Client: My target is a bacterial transcriptional regulator of the ArsR family. Where does my antibody Fv sit on it?

Target: MAKLNDQTLEHVAQRFKILGEPMRLRLLACLQQGERCVQDLVSETGAGQANVSKHLSLMISHGILGRRKEGLHVYYFIADDSVYDLCDLVCESIAEKAEGVQRLFSQAGG

Starting design: VH: EVTLKESGPALVKPTQTLTLTCTFSGFSLSTAASLVGWIRQPPGKALEWLANIFSNDNKYYNPSLKNRLTISKDTSKNQVVLTMTNMDPVDTATYYCARTDSAAFSVWGQGTMVTVSS VL: DIQMTQSPSSLSASVGDRVTITCLASEDIYKNLAWYQQKPGKAPKLLIYAARRLQSGVPSRFSGSGSGTDYTLTISSLQPEDFATYYCQQNFRRQRTFGGGTKVEIK

Folding the sequences together gives this model.
Amino acid sequence: MAKLNDQTLEHVAQRFKILGEPMRLRLLACLQQGERCVQDLVSETGAGQANVSKHLSLMISHGILGRRKEGLHVYYFIADDSVYDLCDLVCESIAEKAEGVQRLFSQAGG
Amino acid sequence: EVTLKESGPALVKPTQTLTLTCTFSGFSLSTAASLVGWIRQPPGKALEWLANIFSNDNKYYNPSLKNRLTISKDTSKNQVVLTMTNMDPVDTATYYCARTDSAAFSVWGQGTMVTVSS
Amino acid sequence: DIQMTQSPSSLSASVGDRVTITCLASEDIYKNLAWYQQKPGKAPKLLIYAARRLQSGVPSRFSGSGSGTDYTLTISSLQPEDFATYYCQQNFRRQRTFGGGTKVEIK
């Protein structure tokens, strides 16, 4: 783990808090497919526009997303792709645990 | 296992409309934000993107060809259809469909050669 | 529209060589770049997505790097099965633009 001090501790904690929300993770998964406007994200997630806009604004303010205007539309895109490295690591760890539990139930049932 | 296969005519006359069908298996049109795209490659030349369609029916087209292209899907048949109007001999190419994952074309069909000549 | 300039258009190399292929985008594409390998008569195969992420099943001798407008595909030790044509492709601004391709030939 990188050397932490009081200043970096707060920034690191905030990043985990931002990623600790299922709706924001769903939006990040959509944006991994390329930039989107709010209407695209509403359609792809099935969530309300106000909810989507709130989560996008939060991720913009923390530098995770960028945005750009084209004509009458605003498009959001990944500015900091390191968030996917974190998600991949956590997903792999959860999968290892789930596989271990599944083997236990298979042995017990067997 | 994800597979895609292109089907359509091998020969088209100039000015006719080309209709290509991509039939796929191993994934559902009702899932994932990004779904299927079409790419072509003239003999001995570079790849050229044509269009993408997503599960929510959003459609993106190559700007230089958008007036000639229409992409659609049929969820019940696991098919994506591309039409291209006013075919010309310069449109002779191998046409591919491919699944999109993380904005990239992760799985490709084998391609179908379309020749445009009189 | 975003243009991609891929270089070189062809190169000759021996088994075991380190090979580097470059793509330049006409504007910042924020790492929205993929690399494909294509052998004659075959469909392209995805190697790298998001500039640096290795596709499942692709050998670790392939790596991608770059940011902004400048991107590179590297093959650390060329193998006989790596002689092919390589394409970069940007996927920013709801567009997909391929580079002109790089043919890697046996020396």

Consultant: The site includes the stretch from Q32 to R36, helical residues D40, S43 and E44, strands bearing R68, E70, Y75 and F77, and an acidic patch of D81, D85 and D88. All structures and outcomes here are computed predictions, with no binding measured. Binder residues are marked VH or VL, the rest are the target's, and numbering is sequential along each chain.

Client: VL Y30 rests against F77. What does VL Y30S do?

Consultant: It is predicted to be very harmful, leaving no reliable binding pose. Serine probably cannot replace the ring's broad contact with F77, so the tyrosine stays.

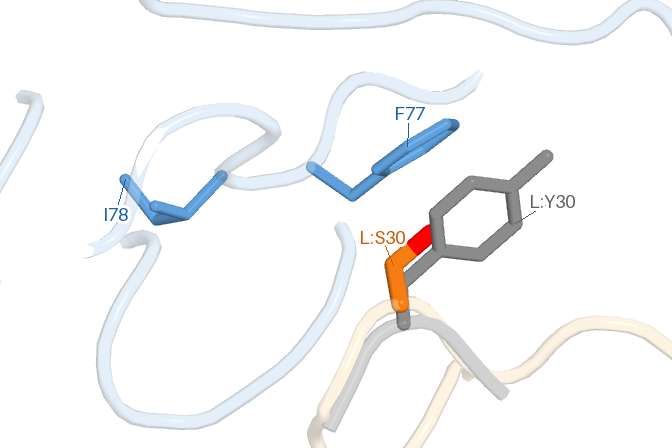
VL Y30S near target F77 and I78, with the old side chain gray, the new one orange and target residues blue. The close-ups each come from a single predicted structure, whose polar contacts are dashed; the description keeps to bonds found in a majority of the models.

Client: And VL R94V? The arginine lies against Y75 and forms salt bridges with E35 and E70, close to the like-charged R68.

Consultant: This substitution is predicted to be helpful, giving the best design so far. Valine only grazes E35, but VH Y60 gains a hydrogen bond to D40, VL K31 settles against D81, and VL F92 bonds backbone to backbone with E35. VH A103 loses its hold on Q33. In these surroundings, the adjusted fit may outweigh the lost salt bridges.

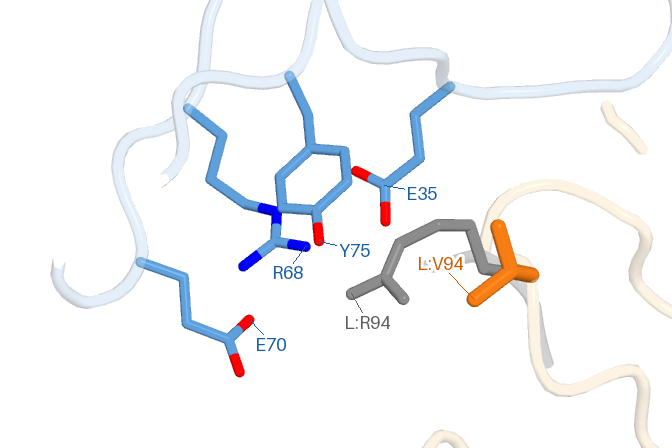
VL R94V with target E35, R68, E70 and Y75.

Client: With that valine carried forward, VH A103 just brushes Q33. What about VH A103S?

Consultant: It is predicted to be harmless, with no real gain, so alanine stays. Serine touches Q33 just as lightly, and its hydroxyl apparently finds no partner.

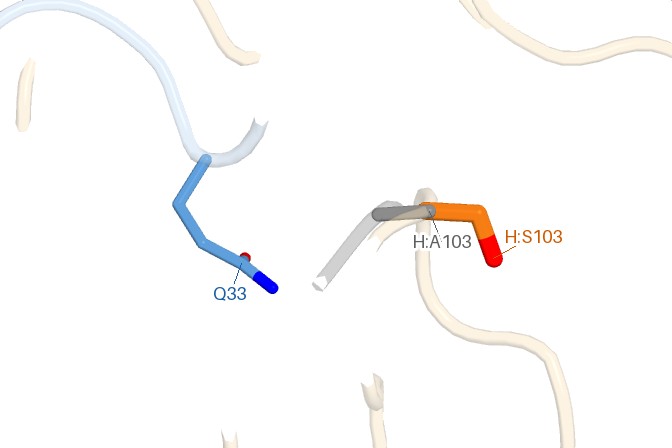
VH A103S beside target Q33.

Client: What if VH A103V replaces that same light contact with Q33?

Consultant: Valine is predicted to be harmful here. It still only skims Q33, and VL V94 even gains a backbone hydrogen bond to E35, so the contacts don't explain the result. A branched side chain may restrict this CDR-H3 loop.

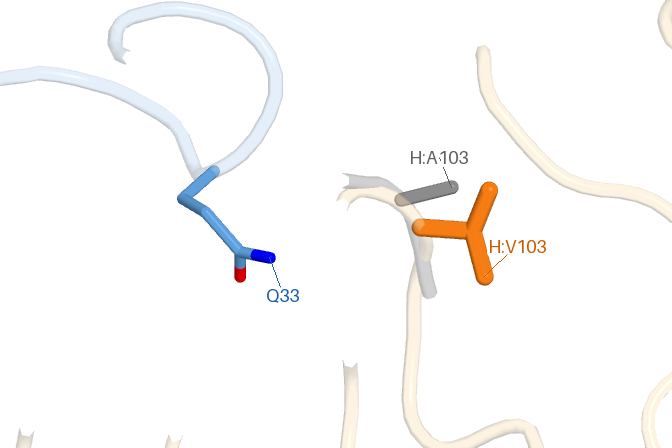
VH A103V beside target Q33.

Client: In CDR-H1, VH A33 makes a backbone hydrogen bond to Q33. How does VH A33G fare?

Consultant: The prediction is a harmless change, level with the best design so far, and it is not kept. Glycine makes a backbone hydrogen bond to E44 instead, plausibly an even trade.

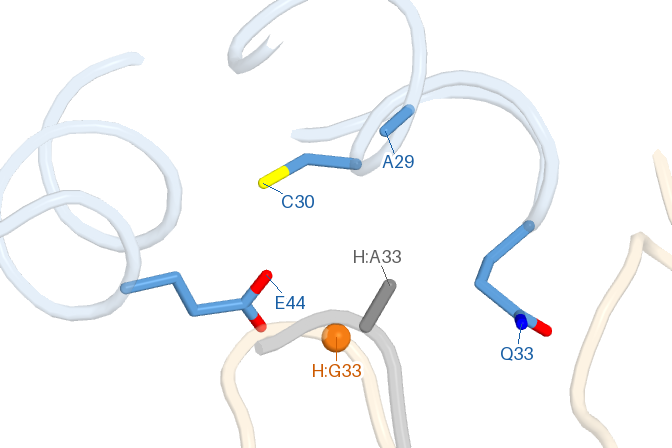
VH A33G among target A29, C30, Q33 and E44.

Client: Suppose VH A33G comes with VH T100R, VL R93Q and VL R96S. VH A33, VH T100 and VL R96 hydrogen-bond with Q33, while VL R93 pairs with E35 and lies against R68.

Consultant: Together they are predicted to be severely harmful. The Fv cannot be placed with confidence. Disturbing so much around Q33 and E35 may undo the center of the interface, but no single substitution can be blamed.

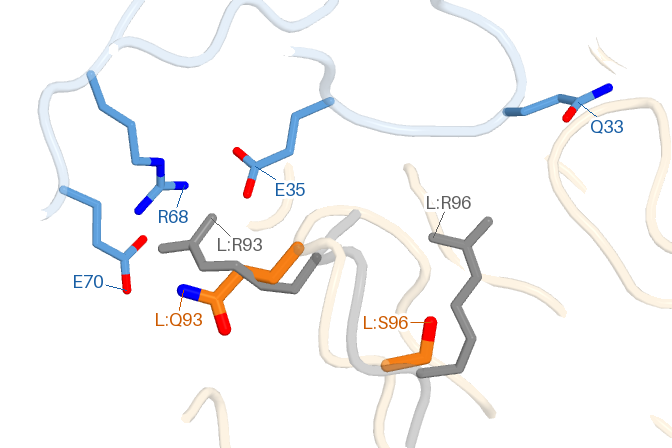
VL R93Q and VL R96S with target Q33, E35, R68 and E70.

Client: What about VL R93I alone? That arginine has its salt bridge to E35, but also a positive neighbor in R68.

Consultant: It is predicted to be very harmful, again without a dependable pose. The salt bridge and long, flexible side chain seem worth more than any repulsion from R68, and branched, nonpolar isoleucine supplies neither.

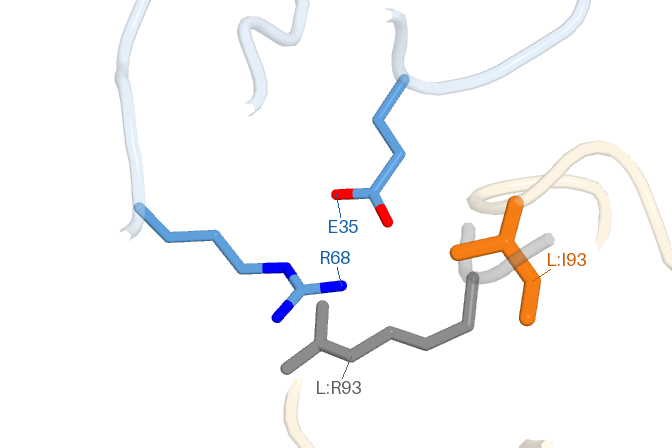
VL R93I near target E35 and R68.

Client: VL N32, in CDR-L1, makes faint contact with Q32 and G34. What happens with VL N32R?

Consultant: Arginine is predicted to be harmless but no better, so it is not adopted. It reaches Y84, and VL R53 closes against D88, while VH N56 loses its packing with S43. These shifts may cancel.

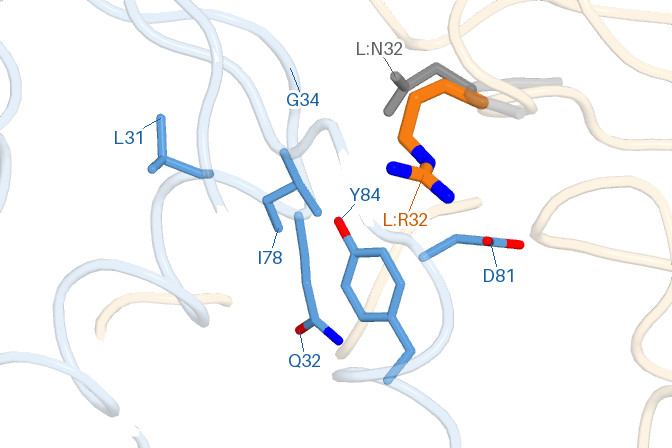
VL N32R among target L31, Q32, G34, I78, D81 and Y84.

Client: Consider VH A33G with VL F92K, VL R93Q and VL R96S. VL F92 contacts F77 and the E35 backbone, VL R93 meets E35 and R68, and the others bond with Q33.

Consultant: This design is predicted to be harmful. VL K92 keeps the old contacts but brings positive charge near R68. VL Q93 touches E35 without a salt bridge, and VH G33 and VL S96 have no stable contact. Lost polar bonds and repulsion could both contribute.

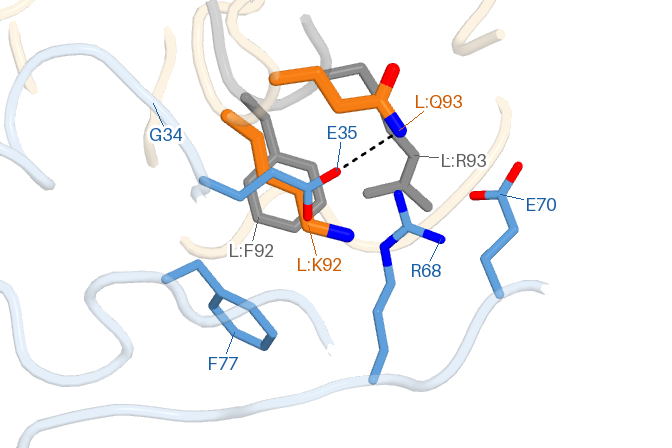
VL F92K and VL R93Q with target G34, E35, R68, E70 and F77.

Client: Back at VH A103, which grazes Q33, what does VH A103G do?

Consultant: Removing the methyl group is predicted to be helpful, and this becomes the best design so far. Glycine's backbone hydrogen-bonds to that of Q32. With serine neutral and valine harmful, the likely lesson is that a small, flexible residue lets the main chain approach.

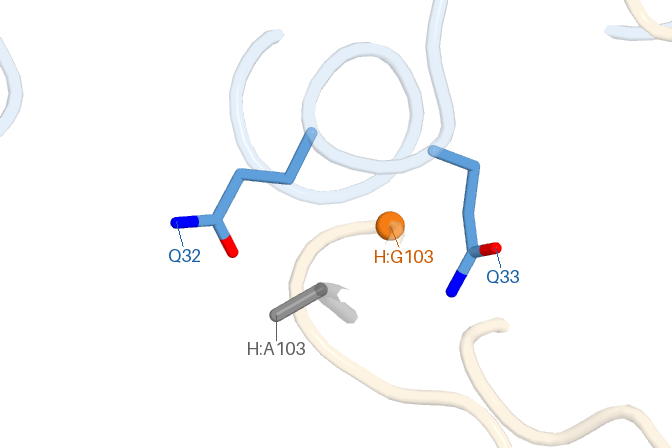
VH A103G beside target Q32 and Q33.

Client: Keeping that glycine, what about VH N58G? The asparagine, in CDR-H2, hydrogen-bonds to D40.

Consultant: It is predicted to be harmless, though without benefit, and asparagine is retained. Glycine makes no lasting contact, and the bond from VH N56 to S43 also goes. These bonds may add little because water can replace them.

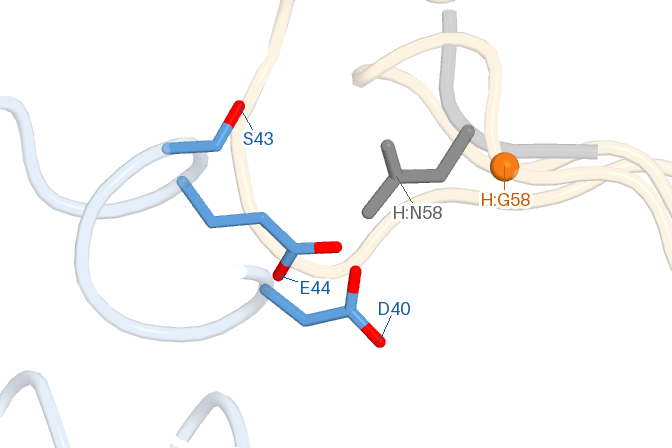
VH N58G near target D40, S43 and E44.

Client: Another design combines VH A33G, VH F54V, VL R52L and VL R96K. VH F54 lies against Q33, R36 and E44, VL R52 forms salt bridges with D81 and D85, and the others bond with Q33.

Consultant: The set is predicted to be strongly harmful. VH V54 retains only E44, VH G33 hardly meets Q33, and VL K96 bonds only to Q33's backbone. VL L52 disengages, VL K31 loses its salt bridge to D81, and VL R53 trades D88 for D81. Poorer charge pairing and lost aromatic packing are plausible causes, though inseparable here.

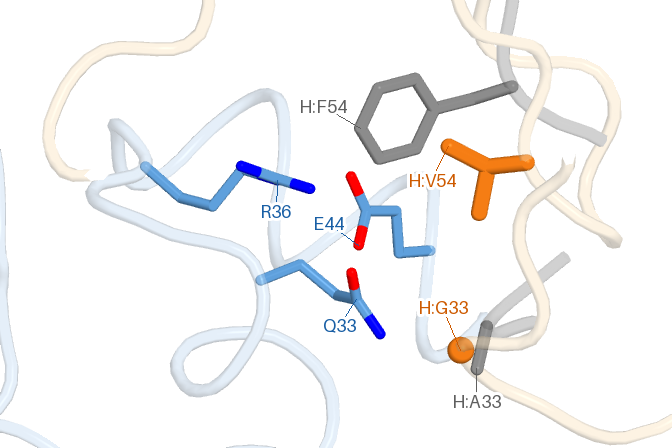
VH F54V and VH A33G with target Q33, R36 and E44.

Client: How about VH T100G with VL N32F, VL F92L and VL V94R? VL F92 contacts E35 and F77. The rest touch lightly: VH T100 on Q33, VL N32 on Q32 and G34, and VL V94 on E35 and R36.

Consultant: This combination is predicted to be helpful and carries forward as the best design so far. VH G100 makes a backbone hydrogen bond to Q33, VL F32 covers G34 and I78, and VL L92 keeps F77 and the E35 backbone bond. VL R94 regains its salt bridges and hydrogen-bonds to Y75, while VL Y30 reaches A79. VL N91 loses a bond to Q32, as VL R96 does to Q33's side chain.

Better nonpolar packing may contribute, but no substitution is isolated. Since replacing VL R94 helps in the starting design, its value may depend on its neighbors.

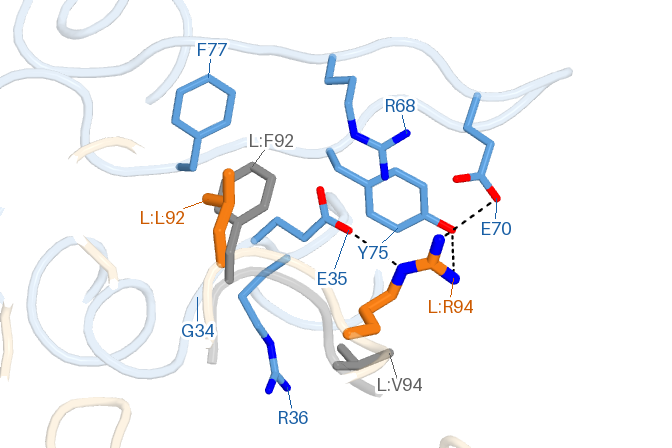
VL F92L and VL V94R with target G34, E35, R36, R68, E70, Y75 and F77.

Client: From there, take VH F54E, VH Y60H, VH S102H and VL R94T. VH F54 contacts Q33 and R36, VH Y60 bonds to D40, VH S102 skims Q32 and Q33, and VL R94 engages E35, E70 and Y75.

Consultant: The predicted effect is very harmful. VH E54 pairs with R36 but sits near the negative E44. VH H60 only brushes R36 and D40, VH H102 stays marginal, and VL T94 scarcely reaches E35. VH N56 also loses its packing with S43. The new salt bridge probably cannot repay the combined losses.

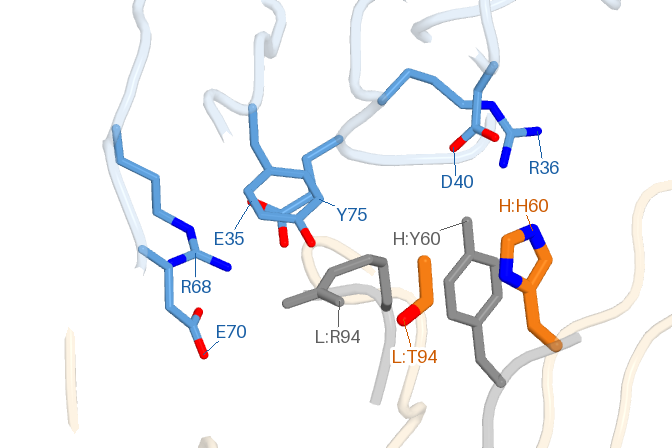
VL R94T and VH Y60H with target E35, R36, D40, R68, E70 and Y75.

Client: And VL R93M, where arginine still pairs with E35 and leans on R68?

Consultant: Methionine is predicted to be harmful. It preserves the R68 contact and removes the like charge, but forfeits the salt bridge. As with isoleucine, this suggests that pairing with E35 matters.

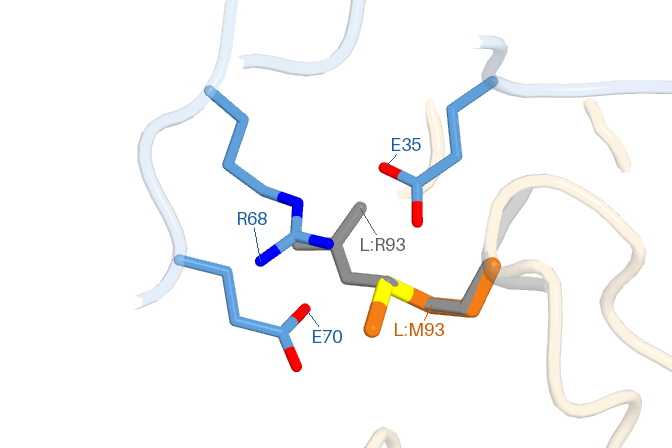
VL R93M near target E35, R68 and E70.

Client: Which design comes out best overall?

Consultant: The one carrying VH T100G, VH A103G, VL N32F and VL F92L, with VL R94 restored. It is predicted to be far better than the start, with a confidently modelled interface.

Final design: VH: EVTLKESGPALVKPTQTLTLTCTFSGFSLSTAASLVGWIRQPPGKALEWLANIFSNDNKYYNPSLKNRLTISKDTSKNQVVLTMTNMDPVDTATYYCARGDSGAFSVWGQGTMVTVSS VL: DIQMTQSPSSLSASVGDRVTITCLASEDIYKFLAWYQQKPGKAPKLLIYAARRLQSGVPSRFSGSGSGTDYTLTISSLQPEDFATYYCQQNLRRQRTFGGGTKVEIK

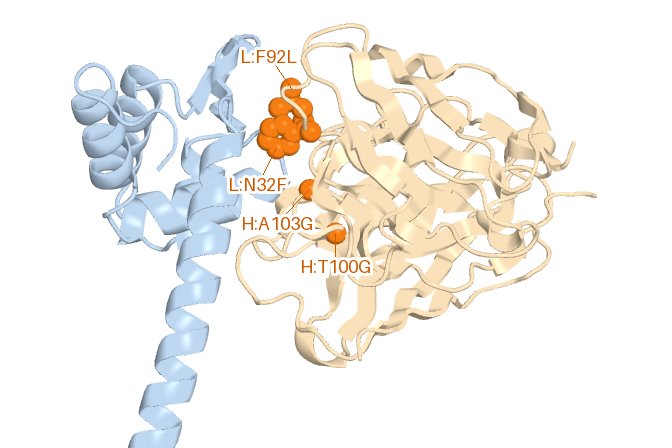
The final complex, with the target pale blue, the binder pale orange and side chains that differ from the start as orange spheres.

Client: So what does this target want from a binder?

Consultant: The predictions favor positive side chains facing its acidic residues: VL R93 at E35, and VL K31, R52 and R53 along D81, D85 and D88. Arginine at VL 94 suits E35 and E70, apparently depending on context. They also favor an aromatic ring at VL 30 against F77, and glycine at VH 103 for a backbone bond with Q32.

With support only from combined substitutions, they favor phenylalanine at VH 54 and VL 32, leucine at VL 92, and bonds to Q33 from VH G100 and VL R96. The evidence at the acidic patch is similarly indirect. VH 58 appears tolerant. They disfavor shrinking VL Y30 to serine, placing valine at VH 103, neutralizing VL R93, or stripping several polar contacts at once.